Designing a minibinder against a DUF1367 family protein

The target is a DUF1367 family protein from Sphingomonadales.

Target sequence: MSKIAPHHFVKTAAGFIPKSNAAREFHAKTRLGATVELKARRPRNHQHHRKLFALLGLVADNNEQFSGPEDVLVAIKAATGHGRWLKLEGATREVFMPESIAFDAMSQDEFEPFYEQAVAAVRRWWLPVGNDELEEAINAFAA

Starting binder sequence: MNMLERVDRFIELVETGDFSSEEIIEEMLALAAEIREEGDEMSREAAAIIRFFAQAYGGNKEEILSKFPSLRDRLEEALQ

Predicted starting complex, target first:
């Protein structure tokens, strides 16, 4: 089962410079002056994804109104403003359009604020327990 | 009228009124808009939750009366 090693680059004042061995090899094999098309994303962090989905699963298991963790995520995004509301002319109902977020690709600096907002919203609306109690429950759920 | 009084009035209107489902949705969205006008982060969050309730439950009186008192309690704690 082959997995392609990630092509990591670091942004500098001079531009994106290869950081991983795969990126250095790509750079070395690309001729000077060549034009390349790149599809960039931030590096994935599977630990962030795991931690978030443990929180979502815990909420879903303790609140019958949610069918699963994906529904909890939509509710959290609605509460924290991570999306937009669509209202068609003449309709009485609105539809929440959740923002697409690649949590496992977030940097630590981006993930921590979102996760803190998610925990606060969960404690406020769905699991009104103390921070330490919630953290223990998340850790137990993830185990 | 403060935010909790607005929520309590909405619950009373749903409980005692003869509103259609569409009228209940309109009142719920009007309540959310009024709460959002407070401008602070808590009020914006509460307004967003109420808007999400309107999407999820519409003007179903039984669902609203079973769920809005819990929301009211959560809001009261948050405003401490």
């Amino acid at each position: 089962m082959s997995k392609i090693a990630p092509h990591h680059f670091v942004k500098t004042a001079a531009g994106f410079i290869p950081k991983s061995n795969a990126a250095r090899e790509f750079h070395a094999k690309t001729r000077l002056g060549a034009t390349v098309e790149l599809k960039a994303r931030r590096p994935r962090n599977h630990q962030h994804h795991r931690k978030l989905f443990a929180l979502l699963g815990l909420v879903a298991d303790n609140n019958e109104q949610f069918s699963g963790p994906e529904d909890v995520l939509v509710a959290i995004k609605a509460a924290t403003g991570h999306g937009r509301w669509l209202k068609l002319e003449g309709a009485t109902r609105e539809v929440f359009m959740p923002e697409s977020i690649a949590f496992d690709a977030m940097s630590q600096d981006e993930f921590e604020p979102f996760y803190e907002q998610a925990v606060a919203a969960v404690r406020r609306w769905w699991l009104p327990v103390g921070n330490d109690e919630l953290e223990e429950a998340i850790n137990a759920f993830a185990a | 009228m403060n935010m909790l009084e607005r929520v309590d009035r909405f619950i009373e209107l749903v409980e005692t009124g003869d509103f259609s489902s569409e009228e209940i949705i309109e009142e719920m969205l009007a309540l959310a808009a009024e709460i959002r006008e407070e401008g602070d982060e808590m009020s914006r969050e509460a307004a967003a939750i109420i808007r999400f309730f309107a999407q999820a439950y519409g003007g179903n009186k039984e669902e609203i009366l079973s769920k809005f008192p819990s929301l009211r309690d959560r809001l009261e704690e948050a405003l401490q």

All structures and outcomes here are computed rather than measured, with the effect of each sequence change inferred from a prediction of the complex.

Trial 1. Q: What do I49->S and R74->K do to the starting binder? A: The pair is predicted to weaken binding. Binder I49, on helix 3, packs against target A79, W125 and W126, while binder R74, on helix 4, lies against target W125 and P128. The variant has no reliable placement, so its contacts are unknown. Serine probably covers the tryptophans poorly, but either edit could be responsible. The starting binder remains the working design.

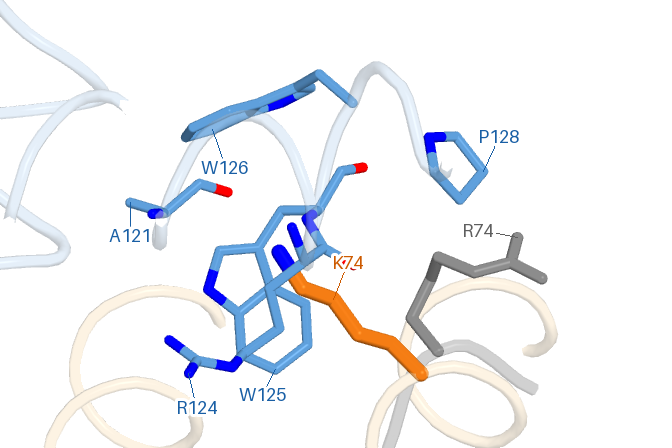
R74->K laid onto the earlier pose near target R124, W125 and P128, with the old side chain gray, the new one orange and target residues blue. Dashes in these pictures mark polar contacts in a single prediction; the text goes by what most predictions agree on, which may be fewer bonds.

Trial 2. Q: How do A46->S, A48->V, I49->Q and F52->A fare together on helix 3? A: Predicted binding is weaker, and the edits are dropped. The original residues meet a hydrophobic surface, with binder A46 on target W125, binder A48 and I49 on target A79, and binder F52 on target V74, A75, A78 and W85. The variant's position is uncertain. Adding polar groups and removing a ring plausibly spoils this fit, though no edit is isolated.

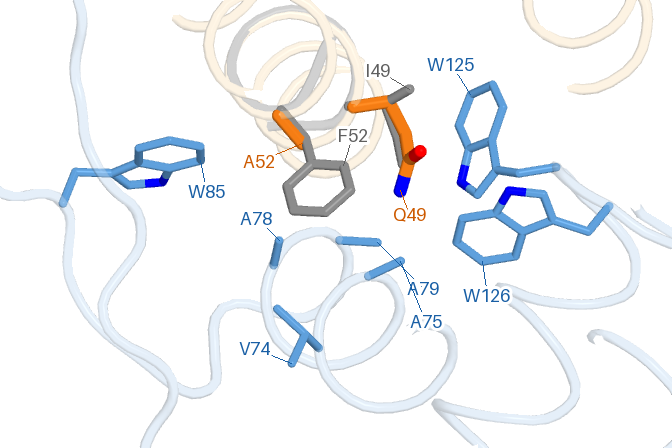
I49->Q and F52->A laid onto the earlier pose near target A75, A79, W85 and W125.

Trial 3. Q: What follows from R51->T on helix 3? A: It is predicted to destabilize the complex and is not kept. Binder R51 packs on target W85 and forms a salt bridge with target E94, both on strands or loops. No dependable pose emerges with threonine, which probably lacks the reach and charge to do either job.

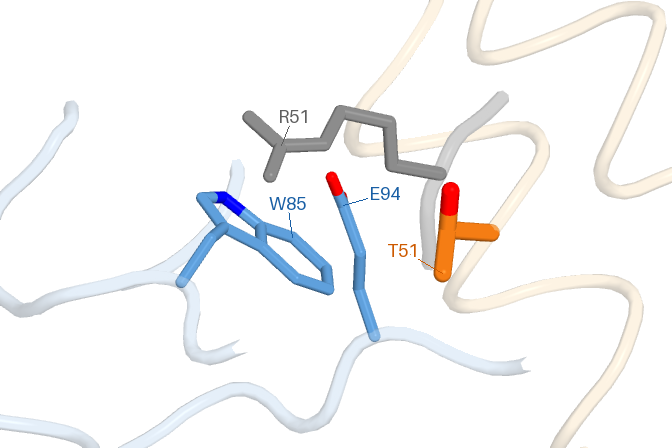
R51->T beside target W85 and E94.

Trial 4. Q: What does A48->V do alone? A: This edit is computed to be unfavorable, so the working design stands. Binder A48 rests against target A79, and with valine the binder cannot be placed with confidence. The helices may approach too closely here for a branched side chain.

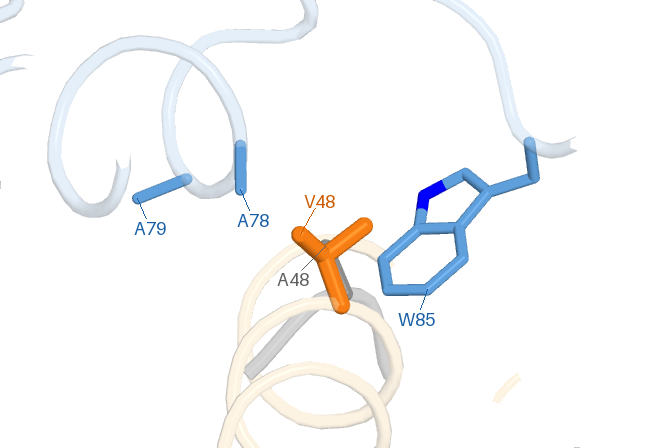
A48->V beside target A78, A79 and W85.

Trial 5. Q: What comes of pairing E22->N on helix 2 with E45->Y on helix 3? A: The variant is predicted to bind worse and is set aside. Binder E22 only grazes target T92, whereas binder E45 forms a salt bridge with target R124, hydrogen-bonds to target W125 and packs on target A79 and W125. The new arrangement is unresolved. Losing the charge at 45 is the likelier cause, though the edits are not separated.

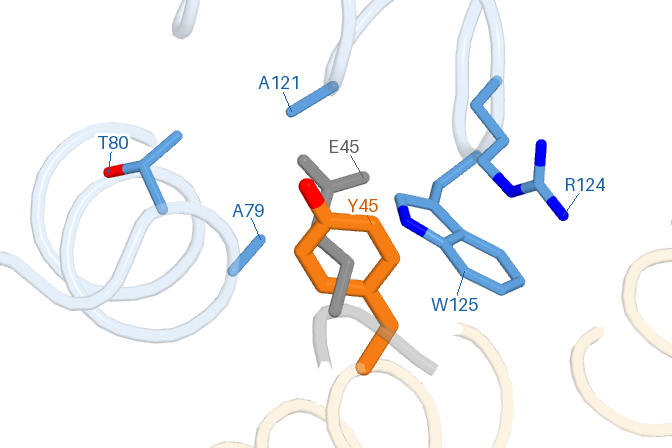
E45->Y among target A79, R124 and W125.

Trial 6. Q: How does the complex respond to S21->E on helix 2? A: The edit is predicted to strengthen binding and enters the working design. Neither serine nor glutamate holds a steady contact with the target, so local contacts do not explain the gain. Elsewhere, binder R74 gains a hydrogen bond to the backbone of target R124, and binder A78 stops packing on that residue.

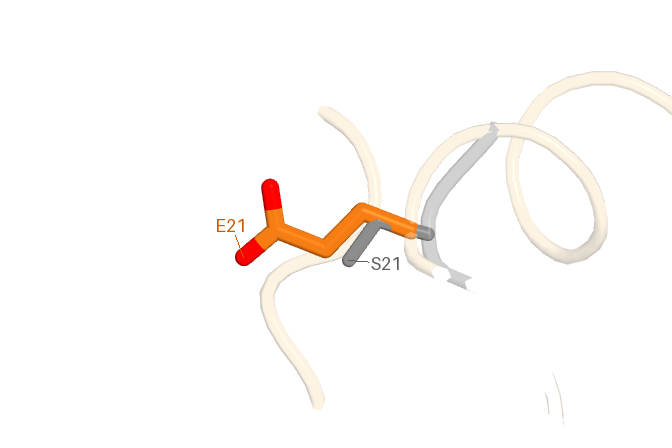
S21->E, with no target residue near enough to be drawn.

Trial 7. Q: What happens with M42->I and R51->G, both on helix 3? A: Predicted binding is much weaker, and the pair is discarded. Binder M42 packs on target R124 and W125, and binder R51 engages target W85 and E94. The variant finds no convincing pose. Glycine removes the arginine side chain and tends to loosen a helix, so trial 3 makes it the main suspect.

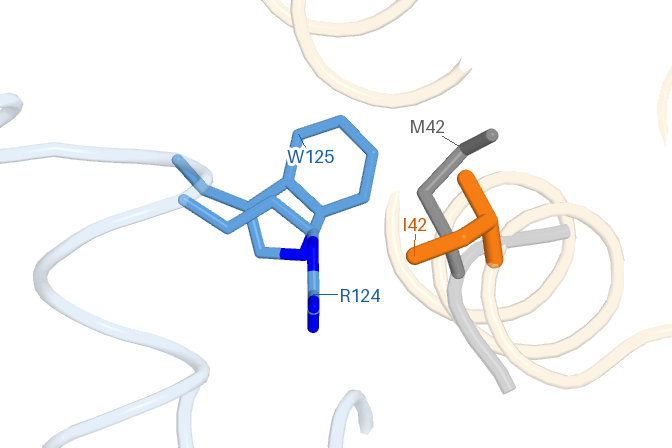
M42->I beside target R124 and W125.

Trial 8. Q: What is the effect of L29->Q on helix 2? A: It is predicted to stabilize the complex and is carried forward. Leucine has no steady target contact, but glutamine hydrogen-bonds to the backbone of target T92 and E94 and packs on the latter. Its amide seems well suited to the loop's exposed backbone. Binder E21 also gains a salt bridge with target R93, binder E26 packs on target T92, and the backbone of binder Y57 hydrogen-bonds to target R93.

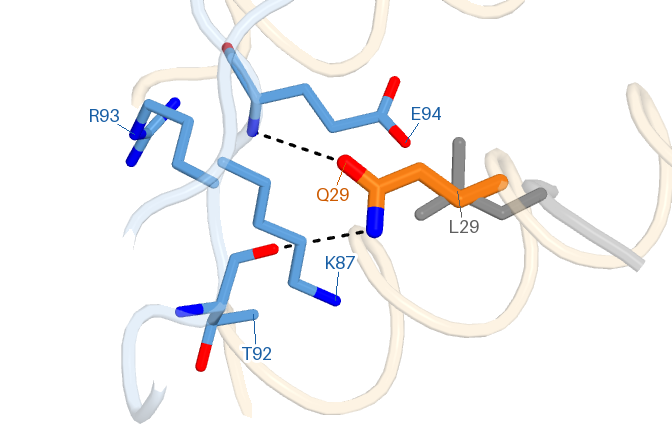
L29->Q beside target T92, R93 and E94.

Trial 9. Q: Where does V7->I on helix 1 lead? A: The variant is predicted to bind far worse and is not adopted. Binder V7 has no regular contact with the target, and the variant's placement is unreliable, so contacts offer no explanation. The extra carbon might disturb the binder's own fold.

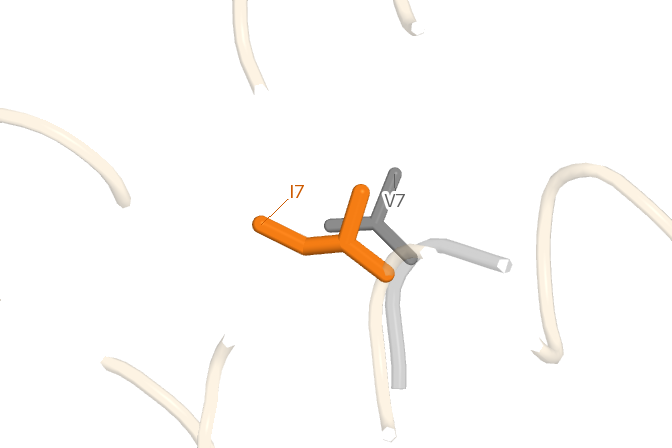
V7->I, with no target residue near enough to be drawn.

Trial 10. Q: What results from combining M42->I with F53->L on helix 3? A: Predicted binding is stronger, and both join the working design. Binder I42 packs on target R124 and W125 just as methionine does. Position 53 goes from brushing target Q65 to having no steady contact. These contacts do not explain the gain, but isoleucine is tolerated here, which adds to the suspicion of R51->G in trial 7.

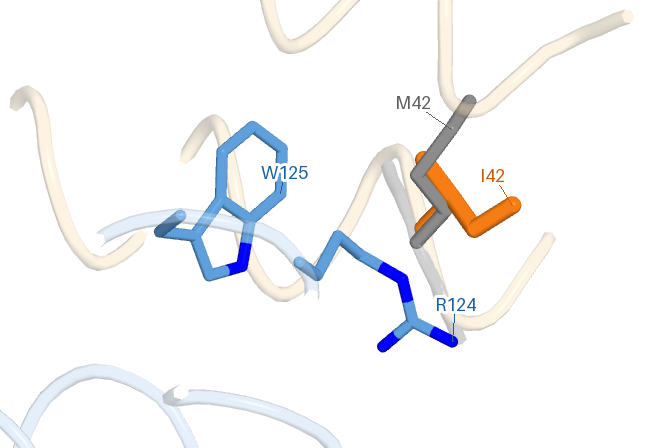
M42->I beside target R124 and W125.

Trial 11. Q: How does the set E45->F, R51->H, F52->V and A78->E perform? A: It is computed to be strongly unfavorable and is dropped, with no trustworthy pose. The edits remove the charges that binder E45 and R51 offer to target R124 and E94, and shrink the side chain covering target V74, A75 and A78. They also replace binder A78, which again packs on target R124 in the working design. Losing both salt bridges could be enough, but the blame cannot be divided.

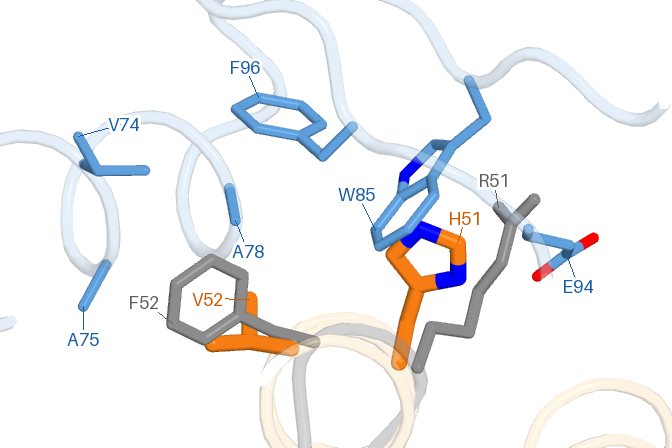
F52->V and R51->H laid onto the earlier pose near target A75, A78, W85 and E94.

Trial 12. Q: What about F52->L alone? A: The edit is predicted to strengthen binding and is kept. Phenylalanine packs on target V74, A75 and A78; leucine keeps the two alanines and touches target W85 and F96 in place of V74. It may fit better between the target's helix and strands while retaining enough hydrophobic bulk. At target A79, binder E45 gains contact as binder A48 and I49 lose it.

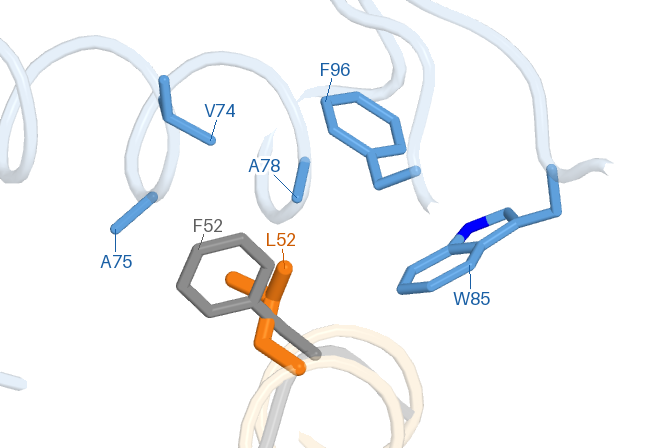
F52->L among target V74, A75, A78, W85 and F96.

Trial 13. Q: What does A48->G do? A: Predicted binding is essentially unchanged, and the working design keeps alanine. Binder A48 now packs on target A78, whereas glycine only skims target A78 and W85. Binder I49 regains target A79, but binder E21, A54 and Y57 lose their polar contacts with target R93. Taken with trial 4, this suggests that position 48 mainly needs to be small.

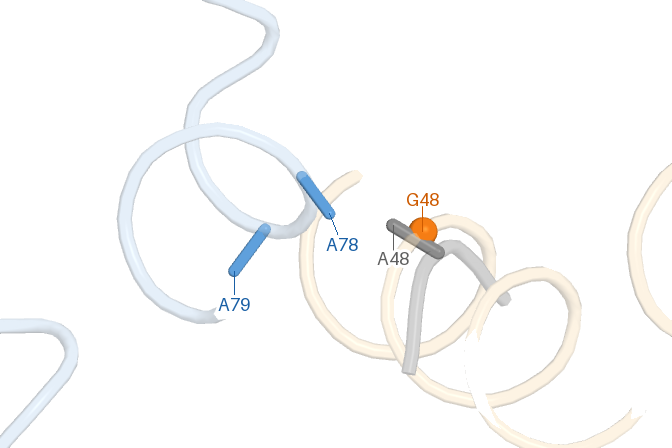
A48->G beside target A78 and A79.

Trial 14. Q: What follows when L52->F is paired with Q55->N? A: The pair is predicted to destabilize the complex greatly, and neither edit stays. Phenylalanine returns to target V74 and gives up target W85 and F96. The shorter asparagine keeps a backbone hydrogen bond to target R93 and touches target W85, but loses glutamine's packing on target V95 and hydrogen bond to the backbone of target F96. Binder E26 and Q29 also lose contacts with target T92 and E94, respectively. Both edits may contribute, since one reverses trial 12 and the other shortens the reach to the strand.

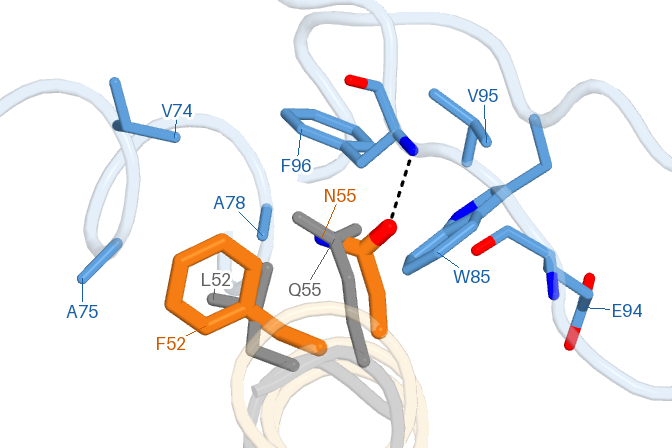
Q55->N and L52->F near target A75, W85, V95 and F96.

Trial 15. Q: How do E15->R, E22->D, A48->G and P69->S act together? A: The variant is predicted to bind better and becomes the working design. Binder D22 packs on target T92, which glutamate only grazes. Binder G48 again makes little contact, while binder I49 gains target A79 and binder L52 gains target V74. Positions 15 and 69 have no steady target contact before or after. A48->G alone is neutral, so the gain probably involves the other edits or their combination.

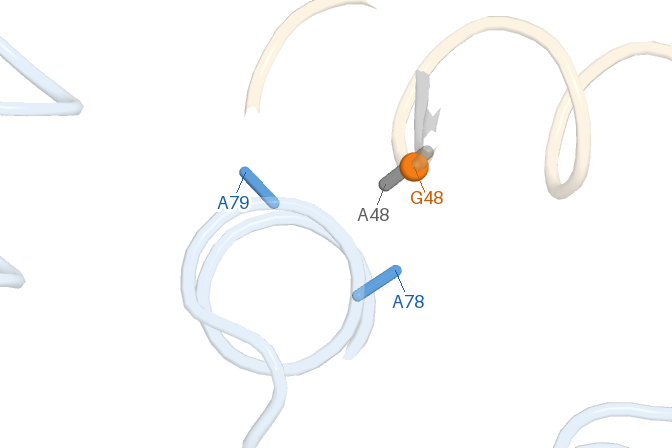
A48->G beside target A78 and A79.

Trial 16. Q: What is the result of E45->L? A: It is predicted to weaken binding sharply and is rejected. The variant has no well-defined pose. Leucine could supply packing on target A79 and W125, but neither glutamate's salt bridge with target R124 nor its hydrogen bond to target W125. This single edit, in line with the tyrosine and phenylalanine variants, suggests that the carboxylate matters.

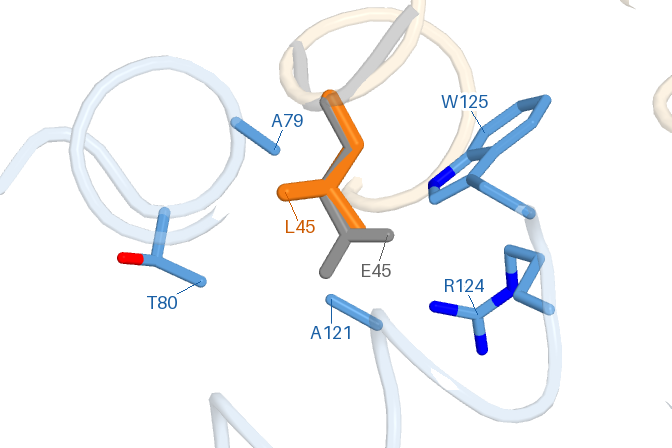
E45->L laid onto the earlier pose near target A79, R124 and W125.

Trial 17. Q: What do I49->L and Y57->W do together? A: They are computed to be unfavorable, leaving the working design as it is. Binder L49 touches the same target residues as isoleucine: A79, W125 and W126. In the binder's loop, W57 lacks the backbone hydrogen bond that Y57 makes to target R93. Binder E45 gains target A121, but binder E21 loses its salt bridge with target R93 and binder L71 leaves target W125. Either edit could be shifting the fit.

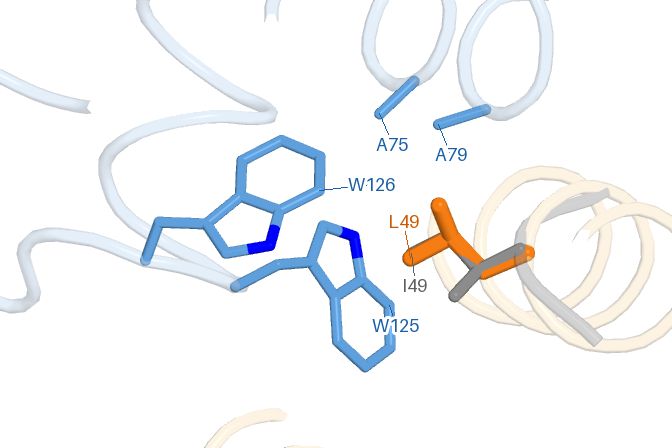
I49->L among target A75, A79, W125 and W126.

The best design overall comes from trial 15 and is predicted to bind far better than the start, with a confidently modelled interface. It carries E15->R, S21->E, E22->D, L29->Q, M42->I, A48->G, F52->L, F53->L and P69->S.

Final binder sequence: MNMLERVDRFIELVRTGDFSEDEIIEEMQALAAEIREEGDEISREAAGIIRLLAQAYGGNKEEILSKFSSLRDRLEEALQ

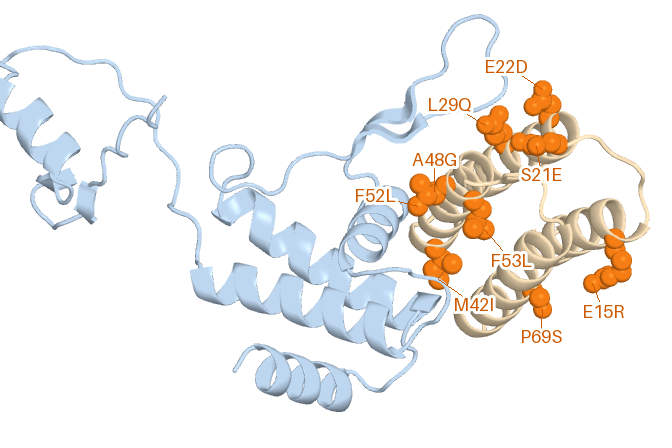
The final complex, with the target pale blue, the binder pale orange and side chains that differ from the start as orange spheres.

The predictions favor a binder whose helix 3 carries the interface with a hydrophobic center and two charged anchors. Binder L52 covers target V74, A75, A78 and W85, and binder I42, A46 and I49 gather around target W125, supported by binder L71, R74 and L75 on helix 4. The anchors are glutamate at binder position 45, facing target R124, and arginine at 51, facing target W85 and E94. Binder position 48 does best with alanine or glycine.

Along the target's loop and strand from T92 to F96, the predictions favor polar partners: binder Q29 and Q55 for backbone hydrogen bonds, and binder E21 for target R93. They disfavor a hydrophobic replacement at binder position 45, a short side chain at 51, valine at 48 and isoleucine at 7, away from the interface. Polar residues at 49, alanine or valine at 52 and asparagine at 55 also look best avoided, though each is tested only alongside other edits.